# Fitting a minibinder to a Loigolactobacillus oxidase domain

How can a small helical protein cover exposed hydrophobic side chains while also satisfying the backbone groups and charges beside them? That is the problem posed by this site on the pyridoxamine 5'-phosphate oxidase N-terminal domain-containing protein from Loigolactobacillus. All structures and effects described here come from computational prediction, with none measured.

Target sequence: MSAKDKFDQIMQEATQVSIATLTVDGKAPDVRIVLFVYLPTTHQLLFMTGTNAPKVAQIAAHSAAAFTTQAVGNQNFARAKQAKVQKVTPTEAMKKAYSDKFPATAAYAAHSDFFTVDFDSVAVTADNQTETITF

Starting binder, 80 residues: QSAPVKQFIKDKDIAHQQFTDKKAKKEFKKAAEDFLEAFNKKDKKKLGKATFKLVDLGLDNEPQDGPSFLLAMQAVIKLL

Predicted structure:
């Protein structure tokens, strides 16, 4: 199984990711766990959040981000040291992808801000090995 | 109580302790109680209302175990 196949499995199975952003003044990191869906055709994470959450203002000020997923299976996870997070107007397909994974949140989606996370490379840890994938 | 309901109760208690805003903390506790009451009575309208409030509070206040709590809530809803 290739590193890319292992990455795709991790991103399908994981529901939680820790995403790091910068404070609005850019002087400090901040980090929290979000529920995410992986969009395999564009190689993006998608998450939504409440419009009053501190991360909303942080991302509006600074798109720089990093992430690490929850561990799945036997300590398998993915980490991007450099990522870009941006607010988006979600397509119907994006909303469906998120709501299919997290149906309890579906009614709240219309009151939420949606974000994509883009990354050029990711470190994949699986089978006690770590490999880097570039997209 | 089923395994999903037991997990929800555990995760709601953990998430509740992580709210820093006193008003949101009270509202979260009340909404979680309303959720369980509505689930037990199979009152889908009240369940939906409590679910909406719990999602709102979890996403706006960012309790550290908020994502785990939301997943546990989802598992309980699936029992209906």
């Amino acid at each position: 199984m290739s590193a890319k196949d292992k990455f795709d499995q991790i991103m399908q199975e994981a529901t939680q990711v820790s995403i790091a952003t910068l404070t609005v003044d850019g002087k400090a990191p901040d980090v929290r766990i979000v529920l995410f869906v992986y969009l395999p055709t564009t190689h993006q994470l998608l998450f939504m959040t409440g419009t009053n959450a501190p991360k909303v203002a942080q991302i509006a000020a600074h798109s720089a981000a990093a992430f690490t997923t929850q561990a799945v299976g036997n300590q398998n996870f993915a980490r991007a040291k450099q990522a870009k997070v941006q607010k988006v107007t979600p397509t119907e397909a994006m909303k469906k992808a998120y709501s299919d994974k997290f149906p309890a949140t579906a009614a709240y989606a219309a009151h939420s801000d949606f974000f994509t996370v883009d990354f050029d490379s990711v470190a994949v840890t699986a089978d006690n090995q770590t490999e880097t994938i570039t997209f | 109580q089923s395994a999903p309901v037991k997990q929800f109760i555990k995760d709601k208690d953990i998430a509740h302790q992580q709210f820093t805003d006193k008003k949101a903390k009270k509202e979260f506790k009340k909404a979680a109680e309303d959720f369980l009451e509505a689930f037990n009575k199979k009152d889908k309208k009240k369940l939906g209302k409590a679910t909406f409030k719990l999602v709102d509070l979890g996403l706006d206040n960012e309790p550290q175990d908020g994502p785990s709590f939301l997943l546990a809530m989802q598992a309980v809803i699936k029992l209906l």

The binder meets the target with helix 3, helix 4 and the loop between them. Each variant is made from, and compared with, the best design so far, called the incumbent.

## Helix 3 along the target surface

Binder D56 lies against target Y108 and hydrogen-bonds to it, while binder D60 touches target G50 and bonds to the N52 backbone. Would you expect D56M + D60V to help engagement?

Prediction: No, it should hinder engagement. M56 still touches Y108, but V60 only grazes the target. The lost hydrogen bonds probably matter, though this pair cannot apportion the blame.

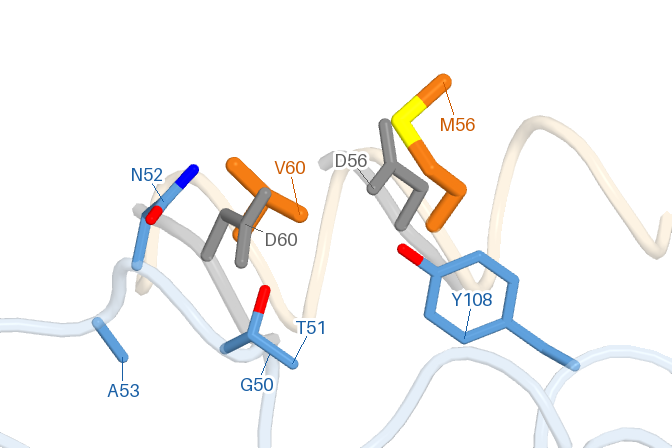
D56M + D60V near target G50 to A53 and Y108, with old side chains gray, new ones orange and target residues blue. The close-ups each come from a single predicted structure, whose polar contacts are dashed; the text goes by what most predictions agree on, which may be fewer bonds.

Binder T51 rests on target A104. Is T51R worth synthesizing for tighter binding?

Prediction: No, it probably binds far worse. The binder can no longer be placed reliably, which suggests that long, charged arginine does not fit where threonine did.

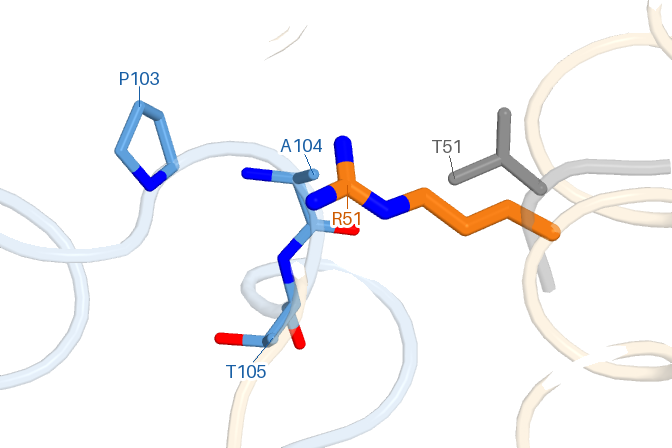
T51R, laid onto the incumbent's pose, beside target P103, A104 and T105.

Binder K12, in helix 1, has no lasting target contact, while D60 meets target G50 and N52. What happens to binding with K12F + D60N?

Prediction: Binding is expected to increase, and this variant becomes the incumbent. N60 hydrogen-bonds to target Y108 and the backbone of target T51 and N52, while F12 stays off the interface. An amide can donate as well as accept hydrogen bonds, a plausible advantage here, but neither substitution is tested alone.

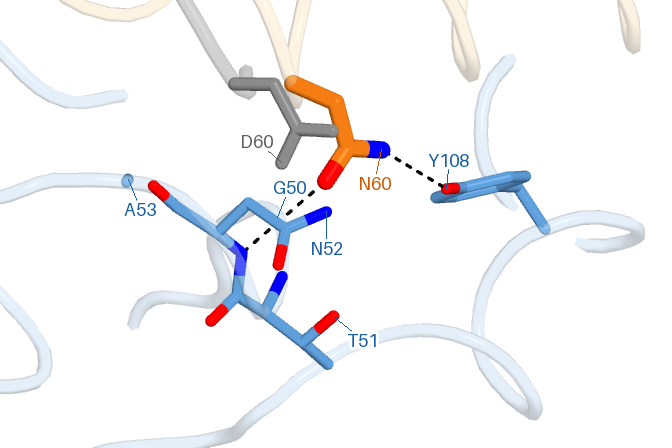
D60N beside target G50 to A53 and Y108.

## The target's K101 to Y108 stretch and the nearby loop

Binder Q74, in helix 4, lies over target F102, P103 and A104 and bonds to the backbone of K101 and A104. Should Q74K help the binder engage?

Prediction: No, it should hinder engagement severely. K74 retains the K101 bond and P103 contact but loses F102 and A104. Lysine apparently cannot replace an amide against this backbone.

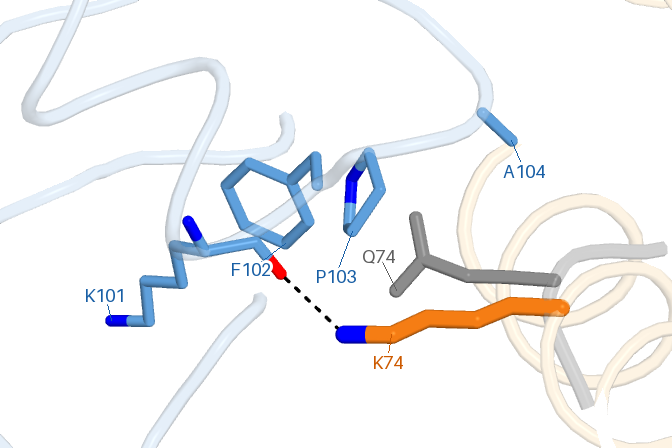
Q74K against target K101, F102, P103 and A104.

Binder D56 hydrogen-bonds to target Y108. Is D56V worth making?

Prediction: No, it probably binds worse. V56 makes no lasting contact, and Y108 bonds instead to the backbone of binder G48 and F52. Aspartate may help hold helix 3 in register with the tyrosine.

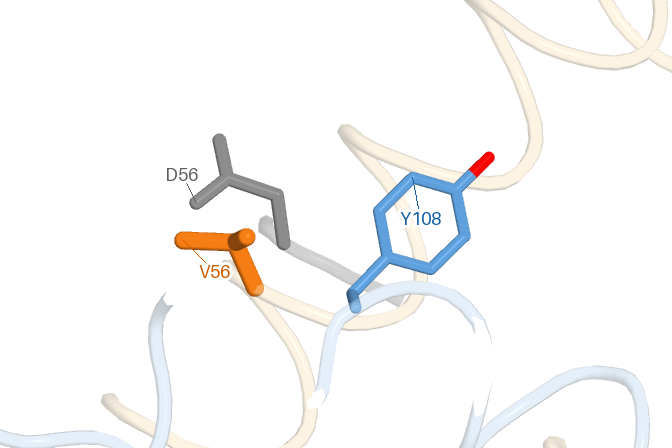
D56V beside target Y108.

Binder N60 links the backbone of target T51 and N52 to target Y108. What does N60Y do to binding?

Prediction: Modelled binding falls sharply. Y60 keeps the backbone bonds and lies against target G50, N52 and A53, but loses the Y108 bond. A compact side chain that bridges loop and tyrosine seems more valuable than a broad ring.

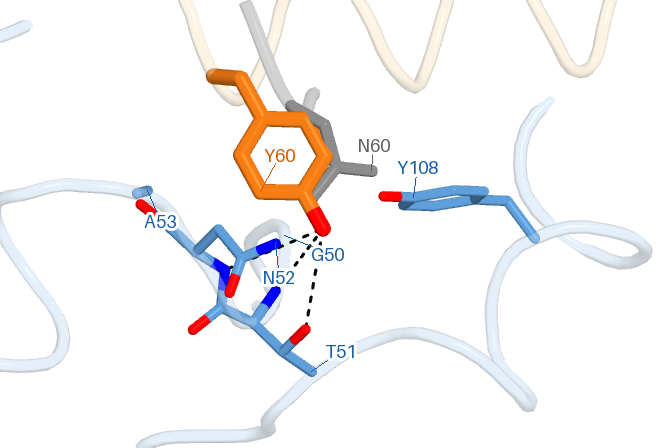
N60Y with target G50 to A53 and Y108.

## The hydrophobic faces of helices 3 and 4

Binder L59 touches target Y108 and shares a backbone hydrogen bond with G50, while binder L71 covers target T15, Q16, L35 and F102. Would you expect L59F + L71D to help?

Prediction: No, engagement should weaken. F59 reaches target M48, T49 and Y108. D71 bonds to T15 and Q16 but gives up L35 and F102. Uncovering that hydrophobic patch is a plausible cost, although the phenylalanine could also contribute.

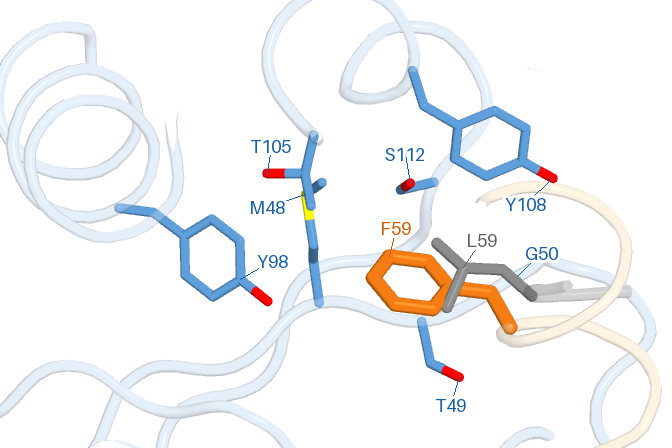
L59F among target M48, T49, G50, T105 and Y108.

Binder L59 sits against target Y108, and binder L70 against target L35. Is L59K + L70K worth synthesizing?

Prediction: No, expected binding is much weaker. No dependable bound arrangement emerges. Burying charges against nonpolar surface is probably costly, but the share of each lysine is unknown.

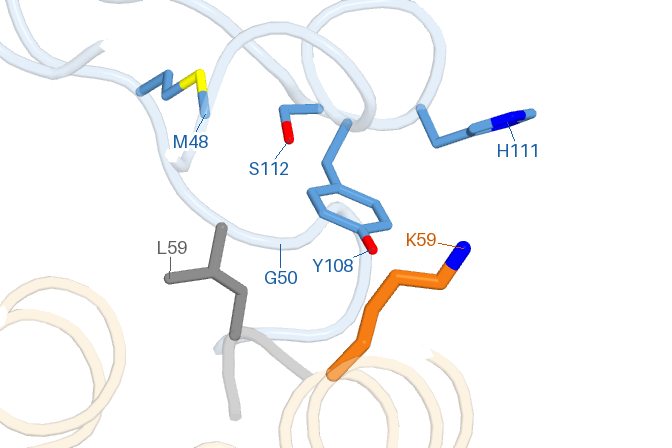
L59K near target M48, G50, Y108, H111 and S112.

Binder F52 presses on target A107, Y108 and H111. If you introduce F52V, what happens to binding?

Prediction: Computed binding increases greatly, and F52V joins the incumbent. V52 only brushes A107 and Y108, while binder N60 and E62 gain bonds to the backbone of target A53 and K55, respectively. Removing the rigid ring may let the helix seat better.

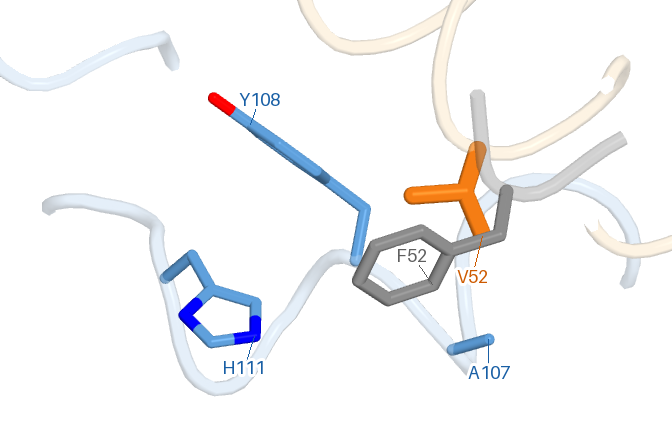
F52V facing target A107, Y108 and H111.

## Helix 4 and the connecting loop

Binder Q74 covers target F102 to A104 and bonds to the K101 and A104 backbone. Would Q74I aid engagement?

Prediction: No, it should be a large setback. I74 preserves the packing but cannot form side-chain hydrogen bonds. Taken with Q74K, this suggests that the position needs both close fit and an amide.

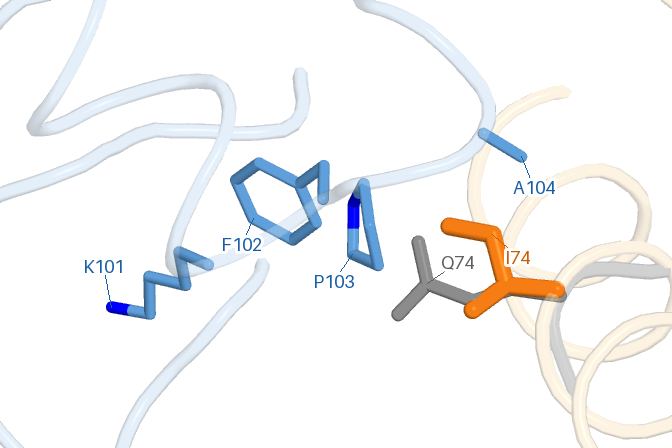
Q74I against target K101 to A104.

Binder E62, in the loop, lies along target A53, P54 and K55, forming a salt bridge with K55 despite the like charge of target D30 nearby. Binder M73 skims target A104. Is E62H + M73I worth making?

Prediction: No, it probably binds far worse. I73 settles on A104, but H62 loses hold of the target, and binder D65 pairs with K55 instead. Losing the glutamate is the likelier cause, though it is not isolated.

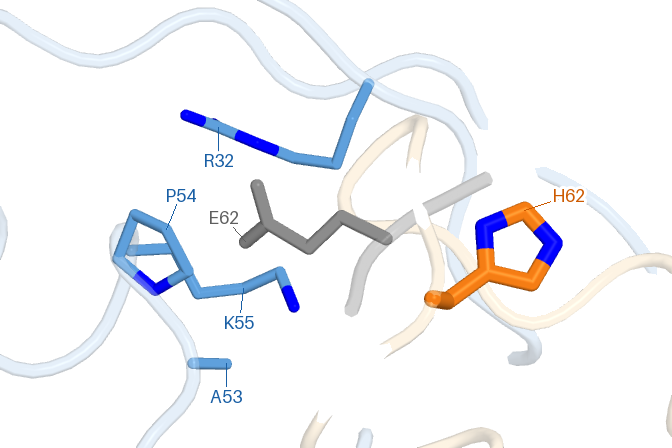
E62H near target R32, A53, P54 and K55.

## Around helix 3

Binder L54 has no consistent contact with the target. What happens to binding with L54N?

Prediction: Binding is expected to decrease. N54 also stays clear of the target, and binder N60 loses its bond to target A53. Direct contacts explain little here; asparagine may destabilize the helix or the binder's own packing.

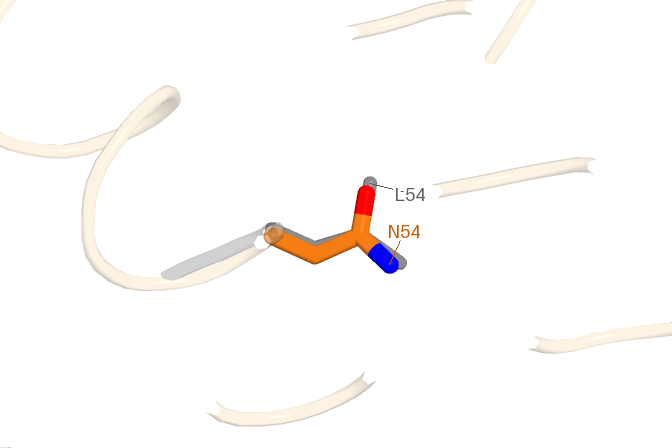
L54N, with no target residue near enough to draw.

Binder V52 lightly touches target A107 and Y108. Would you expect V52M to help?

Prediction: No, engagement seems unaffected, so valine stays. M52 makes fuller contact with both residues, while binder T51 leaves target A104. Flexible methionine may adapt to a space that suits phenylalanine poorly.

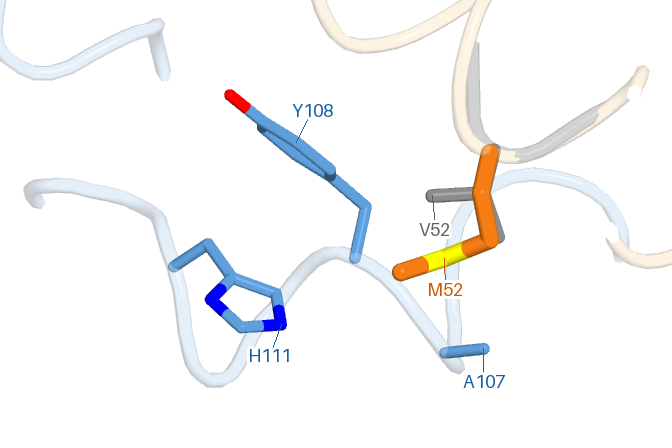
V52M facing target A107, Y108 and H111.

Binder D56 and N60 both bond to target Y108, and N60 also bonds to the target backbone from T51 to A53. Is D56V + N60M worth synthesizing?

Prediction: No, modelled binding is far weaker. The binder's placement becomes uncertain, plausibly because nonpolar side chains cannot sustain this hydrogen-bond network. D56V is unfavorable alone, and N60M may add to the damage.

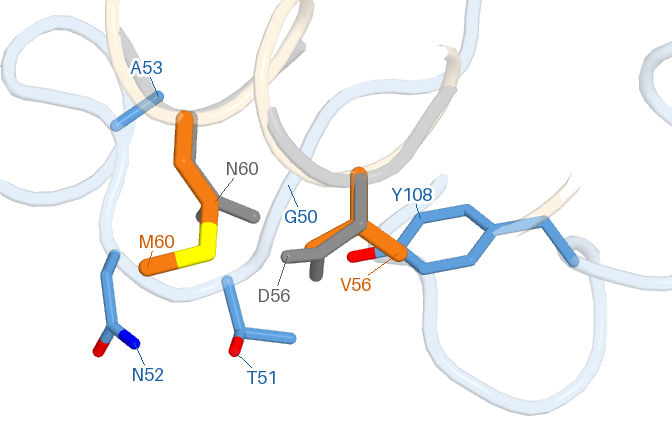
D56V + N60M, laid onto the incumbent's pose, near target G50 to A53 and Y108.

Binder L59 nestles against target T49 and Y108, with its backbone bonded to T49. How does L59H affect binding?

Prediction: Expected binding drops steeply. H59 contacts target M48 and T49 and bonds to the G50 backbone, but leaves Y108. Binder N60 also loses its bonds to target T51 and Y108, so the polar ring seems to disturb its neighbor.

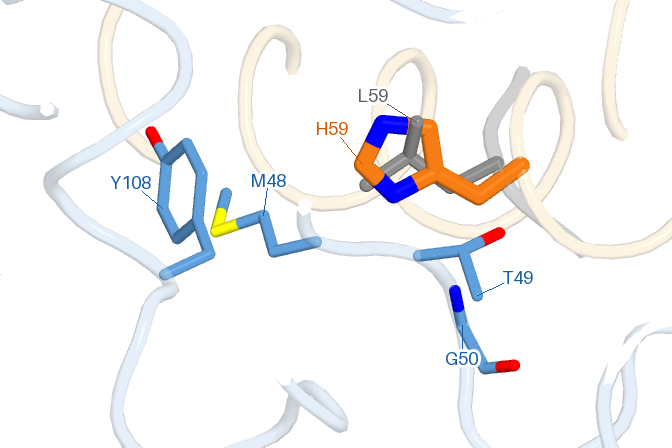
L59H among target M48, T49, G50 and Y108.

Binder D56 offers target Y108 both packing and a hydrogen bond. Should D56M alone help engagement?

Prediction: No, it should hinder it. M56 keeps only the packing, and binder L59 loses its Y108 contact and its bond to target T49. As with valine, the missing hydrogen-bond acceptor is the likely reason.

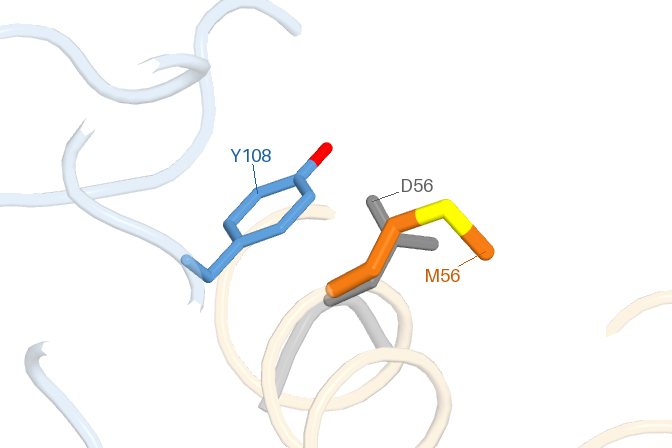
D56M beside target Y108.

Binder G58 makes no sustained target contact. Is G58V worth synthesizing for tighter binding?

Prediction: Yes, it is likely worth it, and it becomes the incumbent. V58 has no steady contact either, but neighboring L59 gains contact with target M48 and a backbone bond to G50, while N60 loses its N52 packing and A53 bond. The benefit appears indirect, perhaps because replacing flexible glycine steadies the helix.

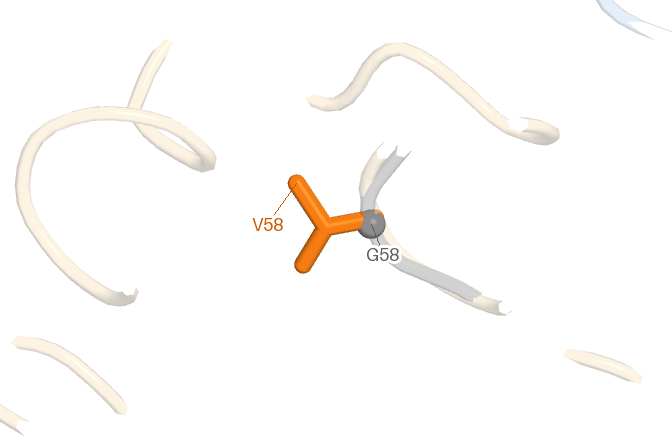
G58V, with no target residue near enough to draw.

## The interface as a whole

The best design overall carries K12F + F52V + G58V + D60N. It is predicted to bind far better than the start, with a confidently modelled interface.

Final sequence: QSAPVKQFIKDFDIAHQQFTDKKAKKEFKKAAEDFLEAFNKKDKKKLGKATVKLVDLVLNNEPQDGPSFLLAMQAVIKLL

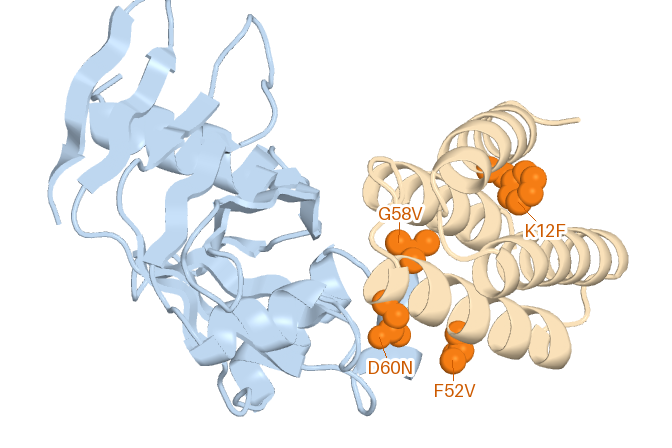
The final complex, with the target pale blue, the binder pale orange and side chains that differ from the start as orange spheres.

The predictions favor polar side chains where this target presents backbone groups or a tyrosine hydroxyl: binder D56 for target Y108, binder N60 to bridge Y108 and the target's T51 to N52 backbone, and binder Q74 for the backbone around target A104. Hydrophobic replacements at these positions fare poorly, as do tyrosine at 60 and lysine at 74.

They also favor leucine at binder position 59, against target M48, T49 and Y108. On the weaker evidence of paired substitutions, they support leucines at 70 and 71 over target L35, and glutamate at 62 beside target K55.

Elsewhere on helix 3, the modelled preference is for threonine over arginine at 51, and valine or methionine over phenylalanine at 52. Away from direct contact, leucine at 54 and valine at 58 are preferred. The main things to avoid are charges on the hydrophobic face and extra bulk gained at the expense of hydrogen bonds.